# Reading a nanobody interface on the toxin RelE

A tyrosine stands out from a helix near the C-terminus of the target, with glutamates and arginines around it and a stretch of hydrophobic residues earlier on the same helix. The protein is the addiction module toxin RelE from Parvularculaceae, and the binder is a nanobody.

Target sequence: MIRHHTVVETEEFAADARHLKISEEEVTRIITEVSLNPDGGDVIANSGGLRKVRIAGRGGGKSGGYRILVLYLNQTCPTYLFAILSKGERANFSKAELAELRMLAAETKRYWKERKR

Starting nanobody: EVQLVESGGGLVQPGGSLRLSCAASGVTFSDNVMGWFRQAPGKGREFVATHVLTDLSDRTNYADSVKGRFTISRDNAGNSVYLQMNSLRAEDTAVYYCLFYSLGYSPSSSAGLYWGQGTQVTVSS

Folding the sequences together gives this model.
Amino acid sequence: MIRHHTVVETEEFAADARHLKISEEEVTRIITEVSLNPDGGDVIANSGGLRKVRIAGRGGGKSGGYRILVLYLNQTCPTYLFAILSKGERANFSKAELAELRMLAAETKRYWKERKR
Amino acid sequence: EVQLVESGGGLVQPGGSLRLSCAASGVTFSDNVMGWFRQAPGKGREFVATHVLTDLSDRTNYADSVKGRFTISRDNAGNSVYLQMNSLRAEDTAVYYCLFYSLGYSPSSSAGLYWGQGTQVTVSS
């Protein structure tokens, strides 16, 4: 049996999902995929663990799947979902969105590092 | 859920001062970041100041453009954050947004990144 990694939704992720009108079932599928492969996706340089994760769409929304900004730290810390977009709605996260989230990711990484001894 | 209410915005002349307040309610996890971002017309939201408050940390951070003029602080309970803005300039004109971000996680607490509705600051002669 594969262990599911703890995933934390932020309110920003939840608001994005509501804006995109992603069904609860589809959100659950997205969370499950991240929980099974929490260190996947493309690492964003100099972000302290921020990654872009691509997840295929399974109907019920706009075509083209999703991109999710995810913070992965290690096997014992929760993984955070910071933002989601549908590729059918827009191609990429804005420079401002990334800058905001890099700052919070850095603080999150520092917080957990302090608690690991 | 955490809710944020900003206040203290207004119209002020260059060189003047304003004090912004942000009250958080529904806080269930005491280790957090509170702070301020701002957005001028036609621009993206930009960092102003943050206060990191945990059992191990009490740190402030400022954007270079506001260092020495703005001071972030918290009340004793840690659920309200303030931004004292002195020596205001026309380029400080923006909507100022309060941010709350929980740093920790437990099964009984909400995690999250929350934004307030914004308060307008206008610096004009």
């Amino acid at each position: 049996m594969i262990r599911h990694h703890t995933v934390v939704e932020t309110e920003e992720f939840a608001a994005d999902a509501r804006h995109l009108k992603i069904s609860e079932e589809e959100v659950t599928r997205i969370i499950t995929e991240v929980s099974l492969n929490p260190d996947g996706g493309d690492v964003i340089a100099n972000s302290g663990g921020l990654r872009k994760v691509r997840i295929a769409g399974r109907g019920g929304g706009k075509s083209g799947g999703y991109r999710i900004l995810v913070l992965y730290l290690n096997q014992t810390c929760p993984t955070y979902l910071f933002a989601i977009l549908s590729k059918g709605e827009r191609a990429n996260f804005s420079k401002a969105e990334l800058a905001e989230l890099r700052m919070l990711a850095a603080e999150t990484k520092r917080y957990w590092k302090e608690r690991k001894r | 859920e955490v809710q944020l209410v900003e206040s203290g915005g207004g119209l002020v002349q260059p060189g003047g001062s304003l004090r912004l307040s942000c009250a958080a309610s529904g806080v269930t996890f005491s280790d957090n970041v509170m702070g301020w971002f701002r957005q001028a017309p036609g621009k993206g939201r930009e960092f102003v100041a943050t206060h990191v408050l945990t059992d191990l940390s009490d740190r402030t951070n400022y954007a270079d453009s506001v260092k020495g003029r703005f001071t972030i602080s918290r009340d004793n309970a840690g659920n309200s954050v303030y931004l004292q803005m002195n020596s205001l300039r026309a380029e400080d004109t923006a909507v100022y947004y309060c941010l709350f971000y929980s740093l920790g996680y437990s099964p009984s607490s909400s995690a999250g990144l929350y934004w307030g509705q914004g308060t307008q600051v206008t610096v004009s002669s």

Every structure here, and every gain, loss or lack of change, is a computational estimate rather than a measurement. Residues are numbered sequentially along each chain, without an antibody numbering scheme. Each variant is built on the working design, the best so far, and compared with it. Replacements are always in the binder.

## CDR1 and CDR3 along the C-terminal helix

What does F29->W do in CDR1? It is predicted to leave binding about the same. The phenylalanine only grazes the target's Y111, and the larger tryptophan does no more, so the extra ring seems to find nothing to do. F29 stays.

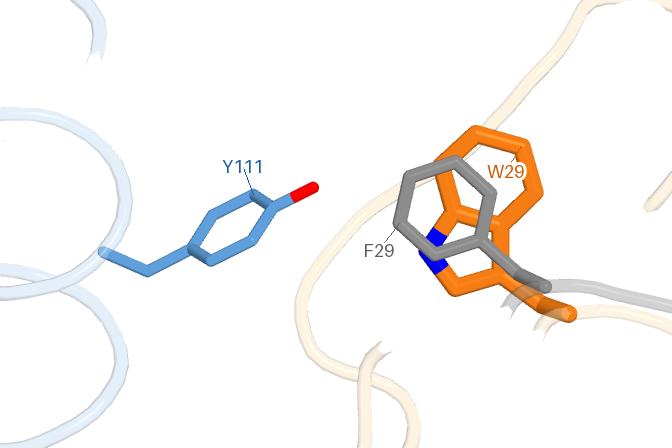
F29->W beside the target's Y111, with the old side chain gray, the new one orange and target residues blue. Each close-up shows one of several predicted models, with close polar atoms joined by dashes; some don't hold up in repeat predictions, and the text doesn't count them.

How does Y101->N fare in CDR3? This variant underperforms in silico. The tyrosine lies against the target's F82, L104 and T108 and hydrogen-bonds to T108, whereas asparagine only brushes L104 and T108. The binder's L99, L103 and L113 each lose a contact too. A short amide probably cannot fill the space that the ring occupies.

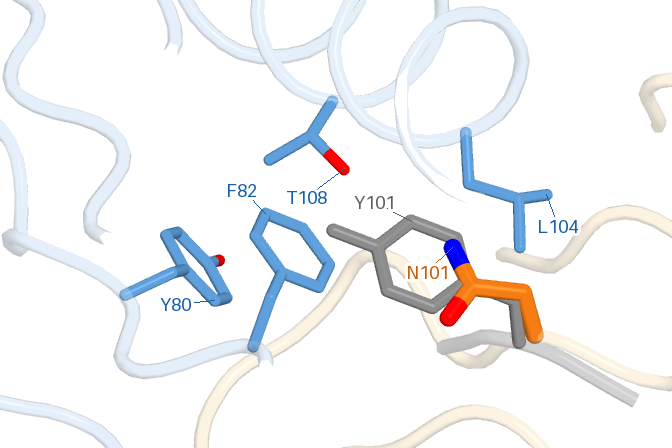
Y101->N with the target's Y80, F82, L104 and T108.

What about D31->Y + L103->M, in CDR1 and CDR3? The pair is predicted to weaken binding. Tyrosine still rests on the target's Y111 but gives up the aspartate's hydrogen bond to it and its salt bridge with R115. Methionine keeps the backbone hydrogen bond to the target's Y80 but no longer touches E107. In CDR2, T54 and S57 lose contacts while T50 gains one. Either replacement could be responsible.

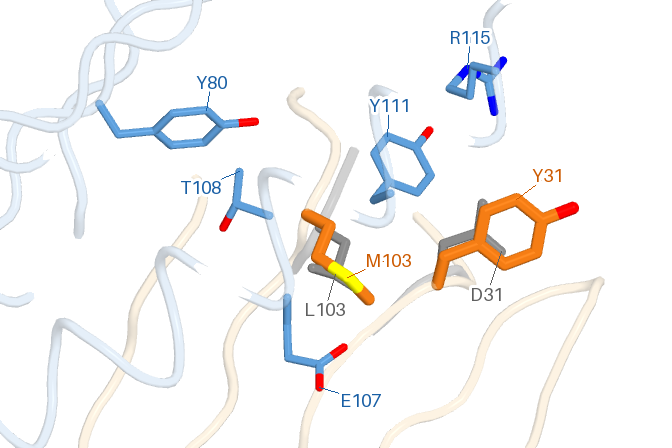
D31->Y + L103->M with the target's Y80, E107, T108, Y111 and R115.

Back in CDR3, what comes of Y101->D? It is predicted to be severely damaging. The variant yields no reliable complex, so there are no new contacts to read. A plausible explanation is that aspartate removes the ring and also brings a charge to the target's greasy F82 and L104, where shedding water would be costly.

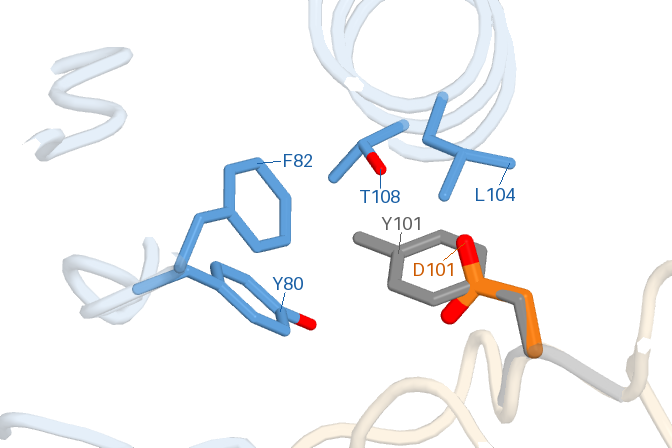
Y101->D laid onto the earlier design's pose, with the target's Y80, F82, L104 and T108.

## The charged end of the helix

What happens with D55->N in CDR2? The replacement is predicted to be tolerated, with no real gain. The salt bridge to the target's R115 becomes a hydrogen bond to the same residue. A polar partner appears to be enough here, even without a charge. The working design keeps D55.

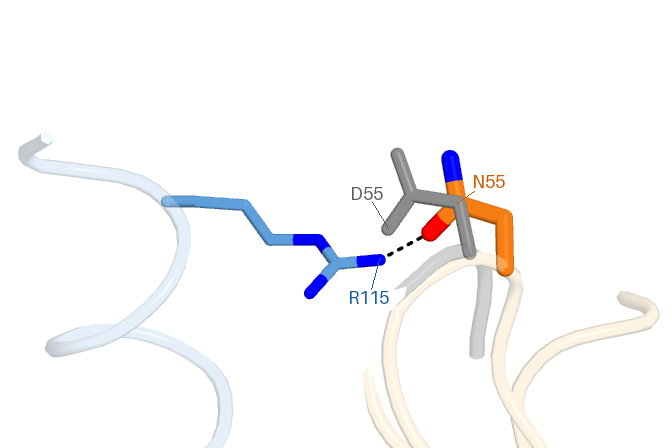
D55->N with the target's R115.

And D31->R, in CDR1? It underperforms the working design in silico. Arginine still leans on the target's Y111, but the hydrogen bond is gone, and a positive charge now sits near R115 where there was a salt bridge. The binder's T54, S57 and L103 also lose contacts, while T50 gains one. Both variants that remove D31 fall behind, which suggests that its small acidic side chain suits this spot.

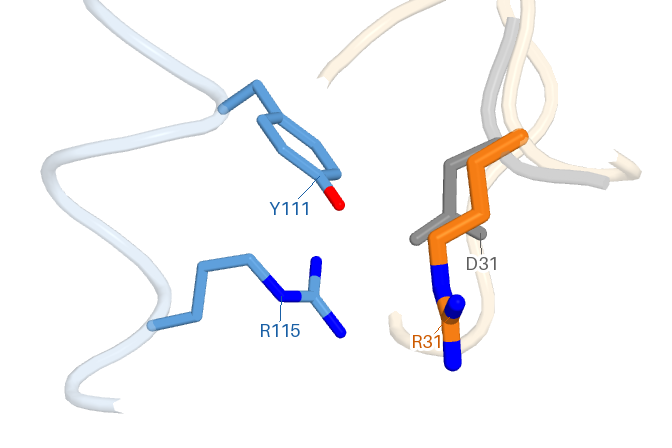
D31->R with the target's Y111 and R115.

What is the effect of R59->Y in CDR2? Predicted binding hardly moves. The arginine forms a salt bridge with the target's E107 but also lies against the like-charged R110. Tyrosine touches and hydrogen-bonds to both. Giving up an attraction and a repulsion together may come out even, and R59 is retained.

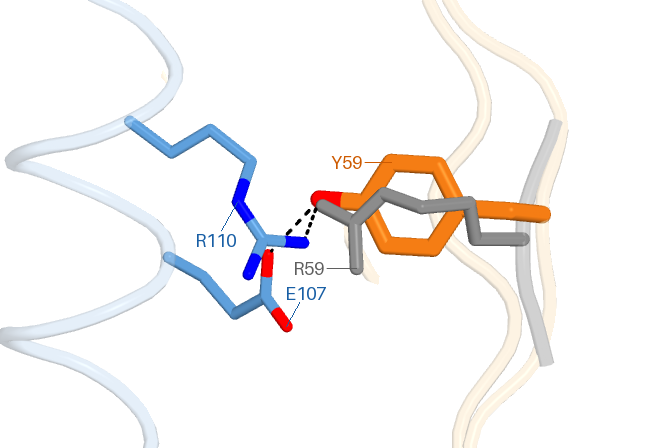
R59->Y with the target's E107 and R110.

## CDR3 beside the N-terminal segment

How does L113->F compare? It performs about as well as the working design in silico. Leucine contacts the target's E12 and L104, and phenylalanine keeps both while reaching the target's L101. The added hydrophobic surface brings no evident benefit, so it is not adopted.

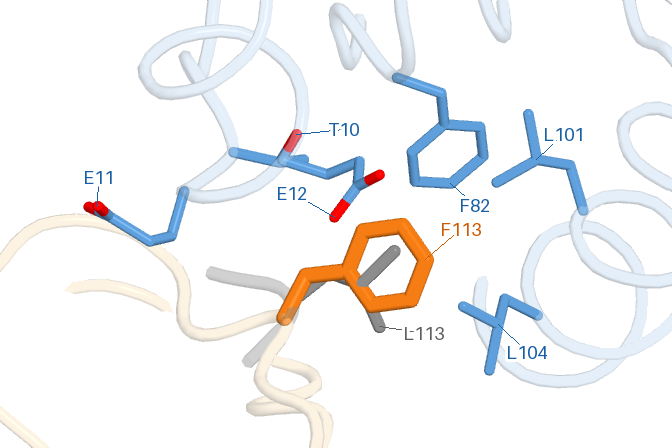
L113->F with the target's T10, E11, E12, F82, L101 and L104.

What do Y105->P + L113->A do together? They are predicted to strengthen binding, and this variant becomes the working design. The tyrosine spreads over the target's T6, V8, P78 and W112, while proline merely skims V8. Alanine trades the leucine's side-chain contacts for a backbone hydrogen bond to the target's E12, and the binder's L99 comes away from L104. Proline may stiffen the loop, and alanine may let the backbone approach, but this comparison cannot divide the credit.

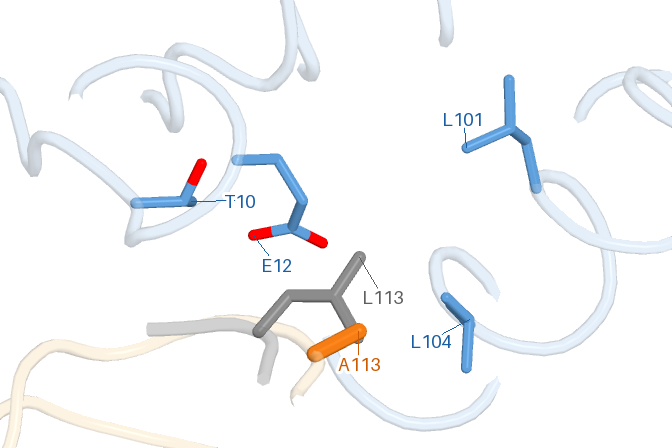
L113->A with the target's T10, E12, L101 and L104.

## CDR1 and CDR2 facing the helix

What follows from V33->T + S57->G? The variant underperforms by a wide margin in silico. No trustworthy pose emerges, so we can reason only from the old contacts: valine sits against the target's E107, and serine hydrogen-bonds to E114. Threonine makes the first position more polar, while glycine removes the serine's hydroxyl and may loosen CDR2. Their separate effects are unknown.

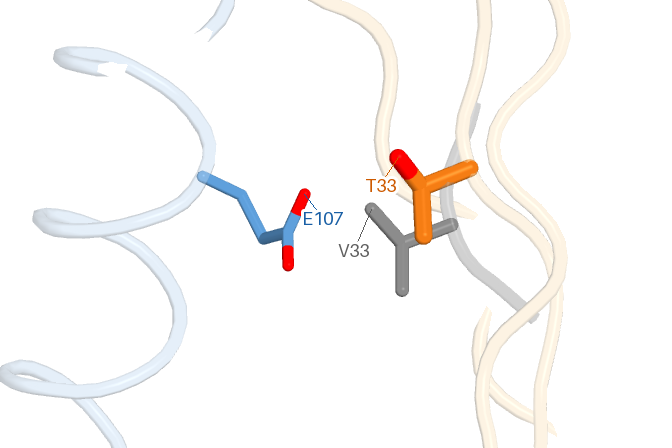
V33->T with the target's E107.

## The later part of CDR3 and the CDR2 loop

What does G112->S do in CDR3? It is predicted to be damaging. Glycine sits lightly by the target's T10 and E12, and serine just reaches E11. The telling losses are nearby: the binder's A111 no longer makes its backbone-to-backbone hydrogen bond with the target's E11, and Y114 leaves that residue too. The loop may need a shape that glycine adopts more easily.

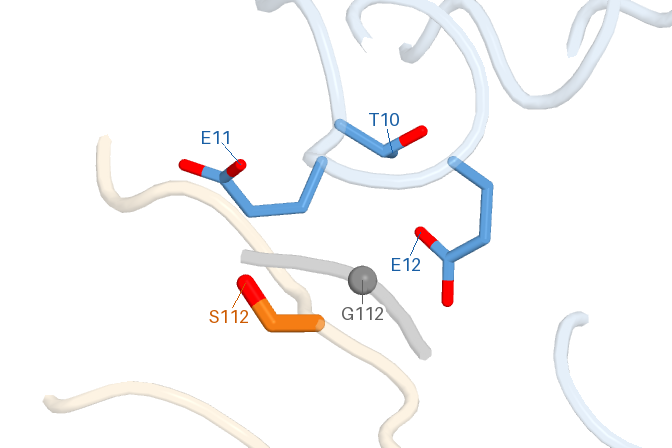
G112->S with the target's T10, E11 and E12.

How about L56->F + A111->V, in CDR2 and CDR3? The combination is predicted to be tolerated and no more. Phenylalanine lies on the target's E114 and R115, as leucine does. Valine keeps the backbone bond to E11 and adds contact with the target's V8 and Y80. However, the binder's D55 loses its salt bridge and L103 its backbone hydrogen bond. Gains and losses may cancel, and neither replacement is kept.

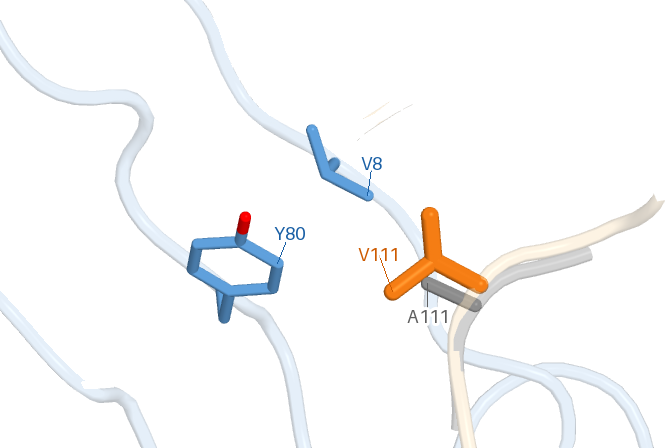
A111->V with the target's V8 and Y80.

What if the pair is L56->F + R59->E? This one is predicted to weaken binding sharply. Phenylalanine now touches the target's R115 but not E114. Glutamate loses the salt bridge to E107 and makes only glancing contact with the target's R110, while the binder's D55 and S57 lose their polar links. Since L56->F is tolerated in the previous pair, suspicion falls on placing an acid near the acidic E107, although R59->E is not tested alone.

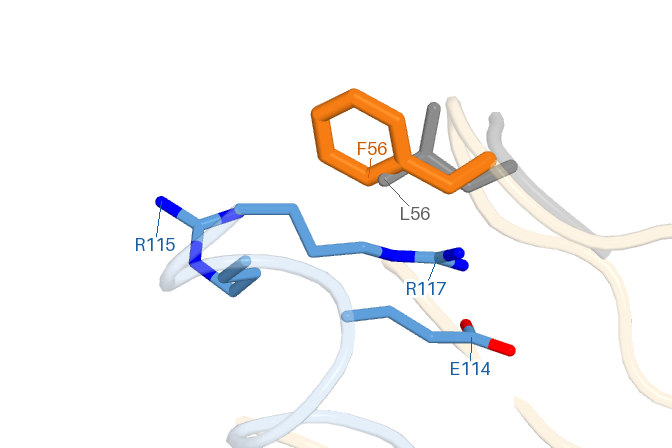
L56->F with the target's E114, R115 and R117.

What happens on going back with A113->L, leaving P105 in place? The variant underperforms in silico. Leucine regains its contacts with the target's E12 and L104, but the backbone hydrogen bond to E12 disappears. This isolates position 113: alongside P105, alanine is the preferred residue. Together with the flat result for phenylalanine, it suggests that backbone access matters more here than bulk.

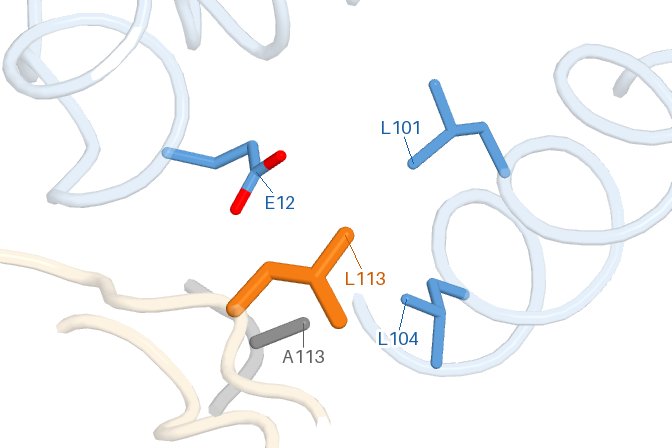
A113->L with the target's E12, L101 and L104.

Next door to the glycine, what does A111->Y bring? Binding is predicted to stay much the same. The tyrosine reaches the target's V8 and preserves the backbone bond to E11, but the binder's L103 loses its bond to Y80, as in the valine variant. This position seems to work mainly through its backbone. Alanine remains.

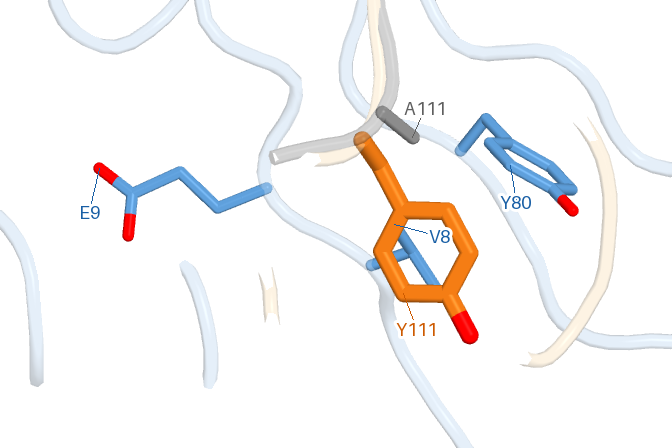
A111->Y with the target's V8, E9 and Y80.

## CDR3 against the helices and strands

How does Y101->W fare? It is predicted to weaken binding. In this working design, the tyrosine contacts the target's L104 and hydrogen-bonds to T108. Tryptophan does both and also touches F82, so the contacts do not explain the decline. With asparagine and aspartate also behind, the site may be particular about size and shape.

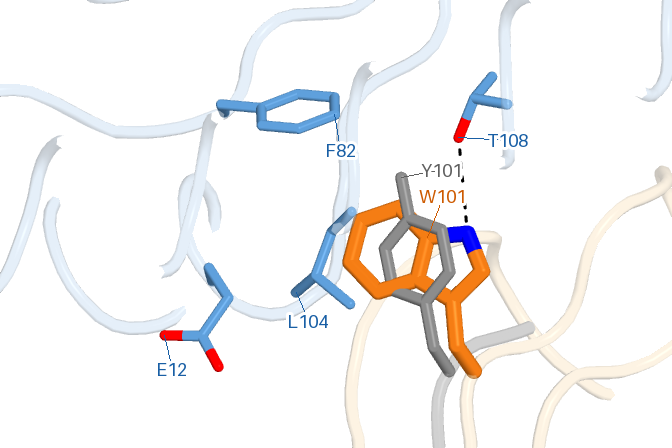
Y101->W with the target's E12, F82, L104 and T108.

And what of S110->R in CDR3? It is predicted to be strongly advantageous and becomes the working design. Serine touches only the target's E11. Arginine stretches along E9, T10, E11 and A14 and forms salt bridges with E9 and E11. Its long, positive side chain suits this acidic patch, apparently enough to outweigh the like charge of the target's nearby R18.

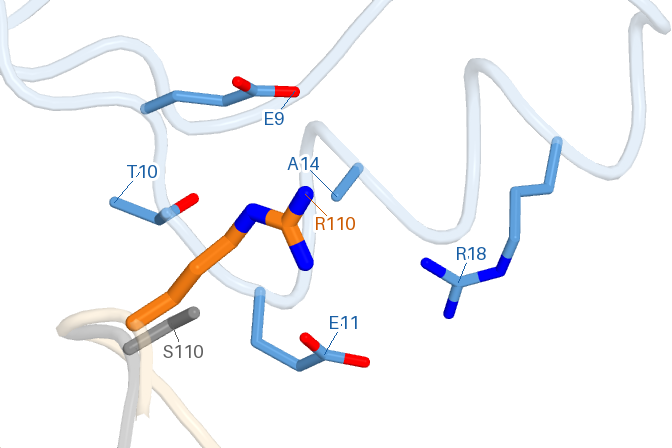
S110->R with the target's E9, T10, E11, A14 and R18.

## The whole interface

The best design carries Y105->P + S110->R + L113->A. It far outperforms the starting nanobody in silico, and its interface is modelled with confidence.

Final nanobody: EVQLVESGGGLVQPGGSLRLSCAASGVTFSDNVMGWFRQAPGKGREFVATHVLTDLSDRTNYADSVKGRFTISRDNAGNSVYLQMNSLRAEDTAVYYCLFYSLGPSPSSRAGAYWGQGTQVTVSS

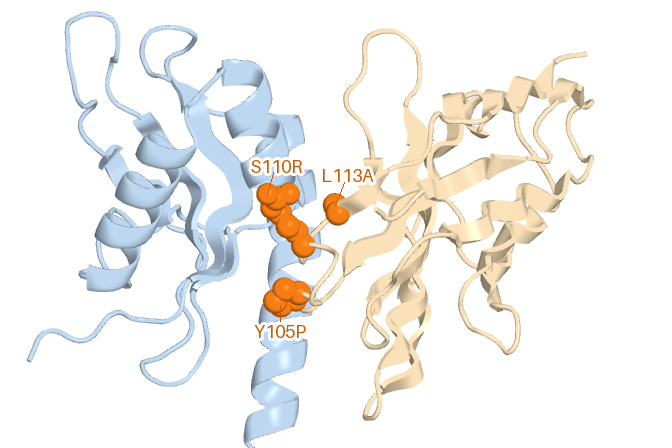
The final complex, with the target pale blue, the binder pale orange and the side chains that differ from the start as orange spheres.

What, then, does this target want? At its acidic E9 and E11, the predictions favor a long, positive side chain, arginine at binder position 110. Beside it they favor close backbone contact: binder position 111 bonds to E11, glycine at 112 seems to permit that, and alanine at 113 bonds to E12. Proline at 105 accompanies these, though its own contribution is unresolved.

Along the C-terminal helix, the predictions favor tyrosine at binder position 101, against the target's L104 and T108 and the neighboring F82, and aspartate at 31, facing the target's Y111 and R115. Binder position 55 accepts aspartate or asparagine, and 59 accepts arginine or tyrosine. Framework residues R45, F47 and W115 meet the target's E100 and M103, but are never varied.

The predictions argue against a short polar residue or tryptophan at binder position 101, a positive charge at 31, serine at 112 and probably an acid at 59, as well as the pairs V33->T + S57->G and D31->Y + L103->M. Extra bulk at 29, 111 or 113 earns no predicted gain. The modelled gains come with complementary charge and backbone hydrogen bonding.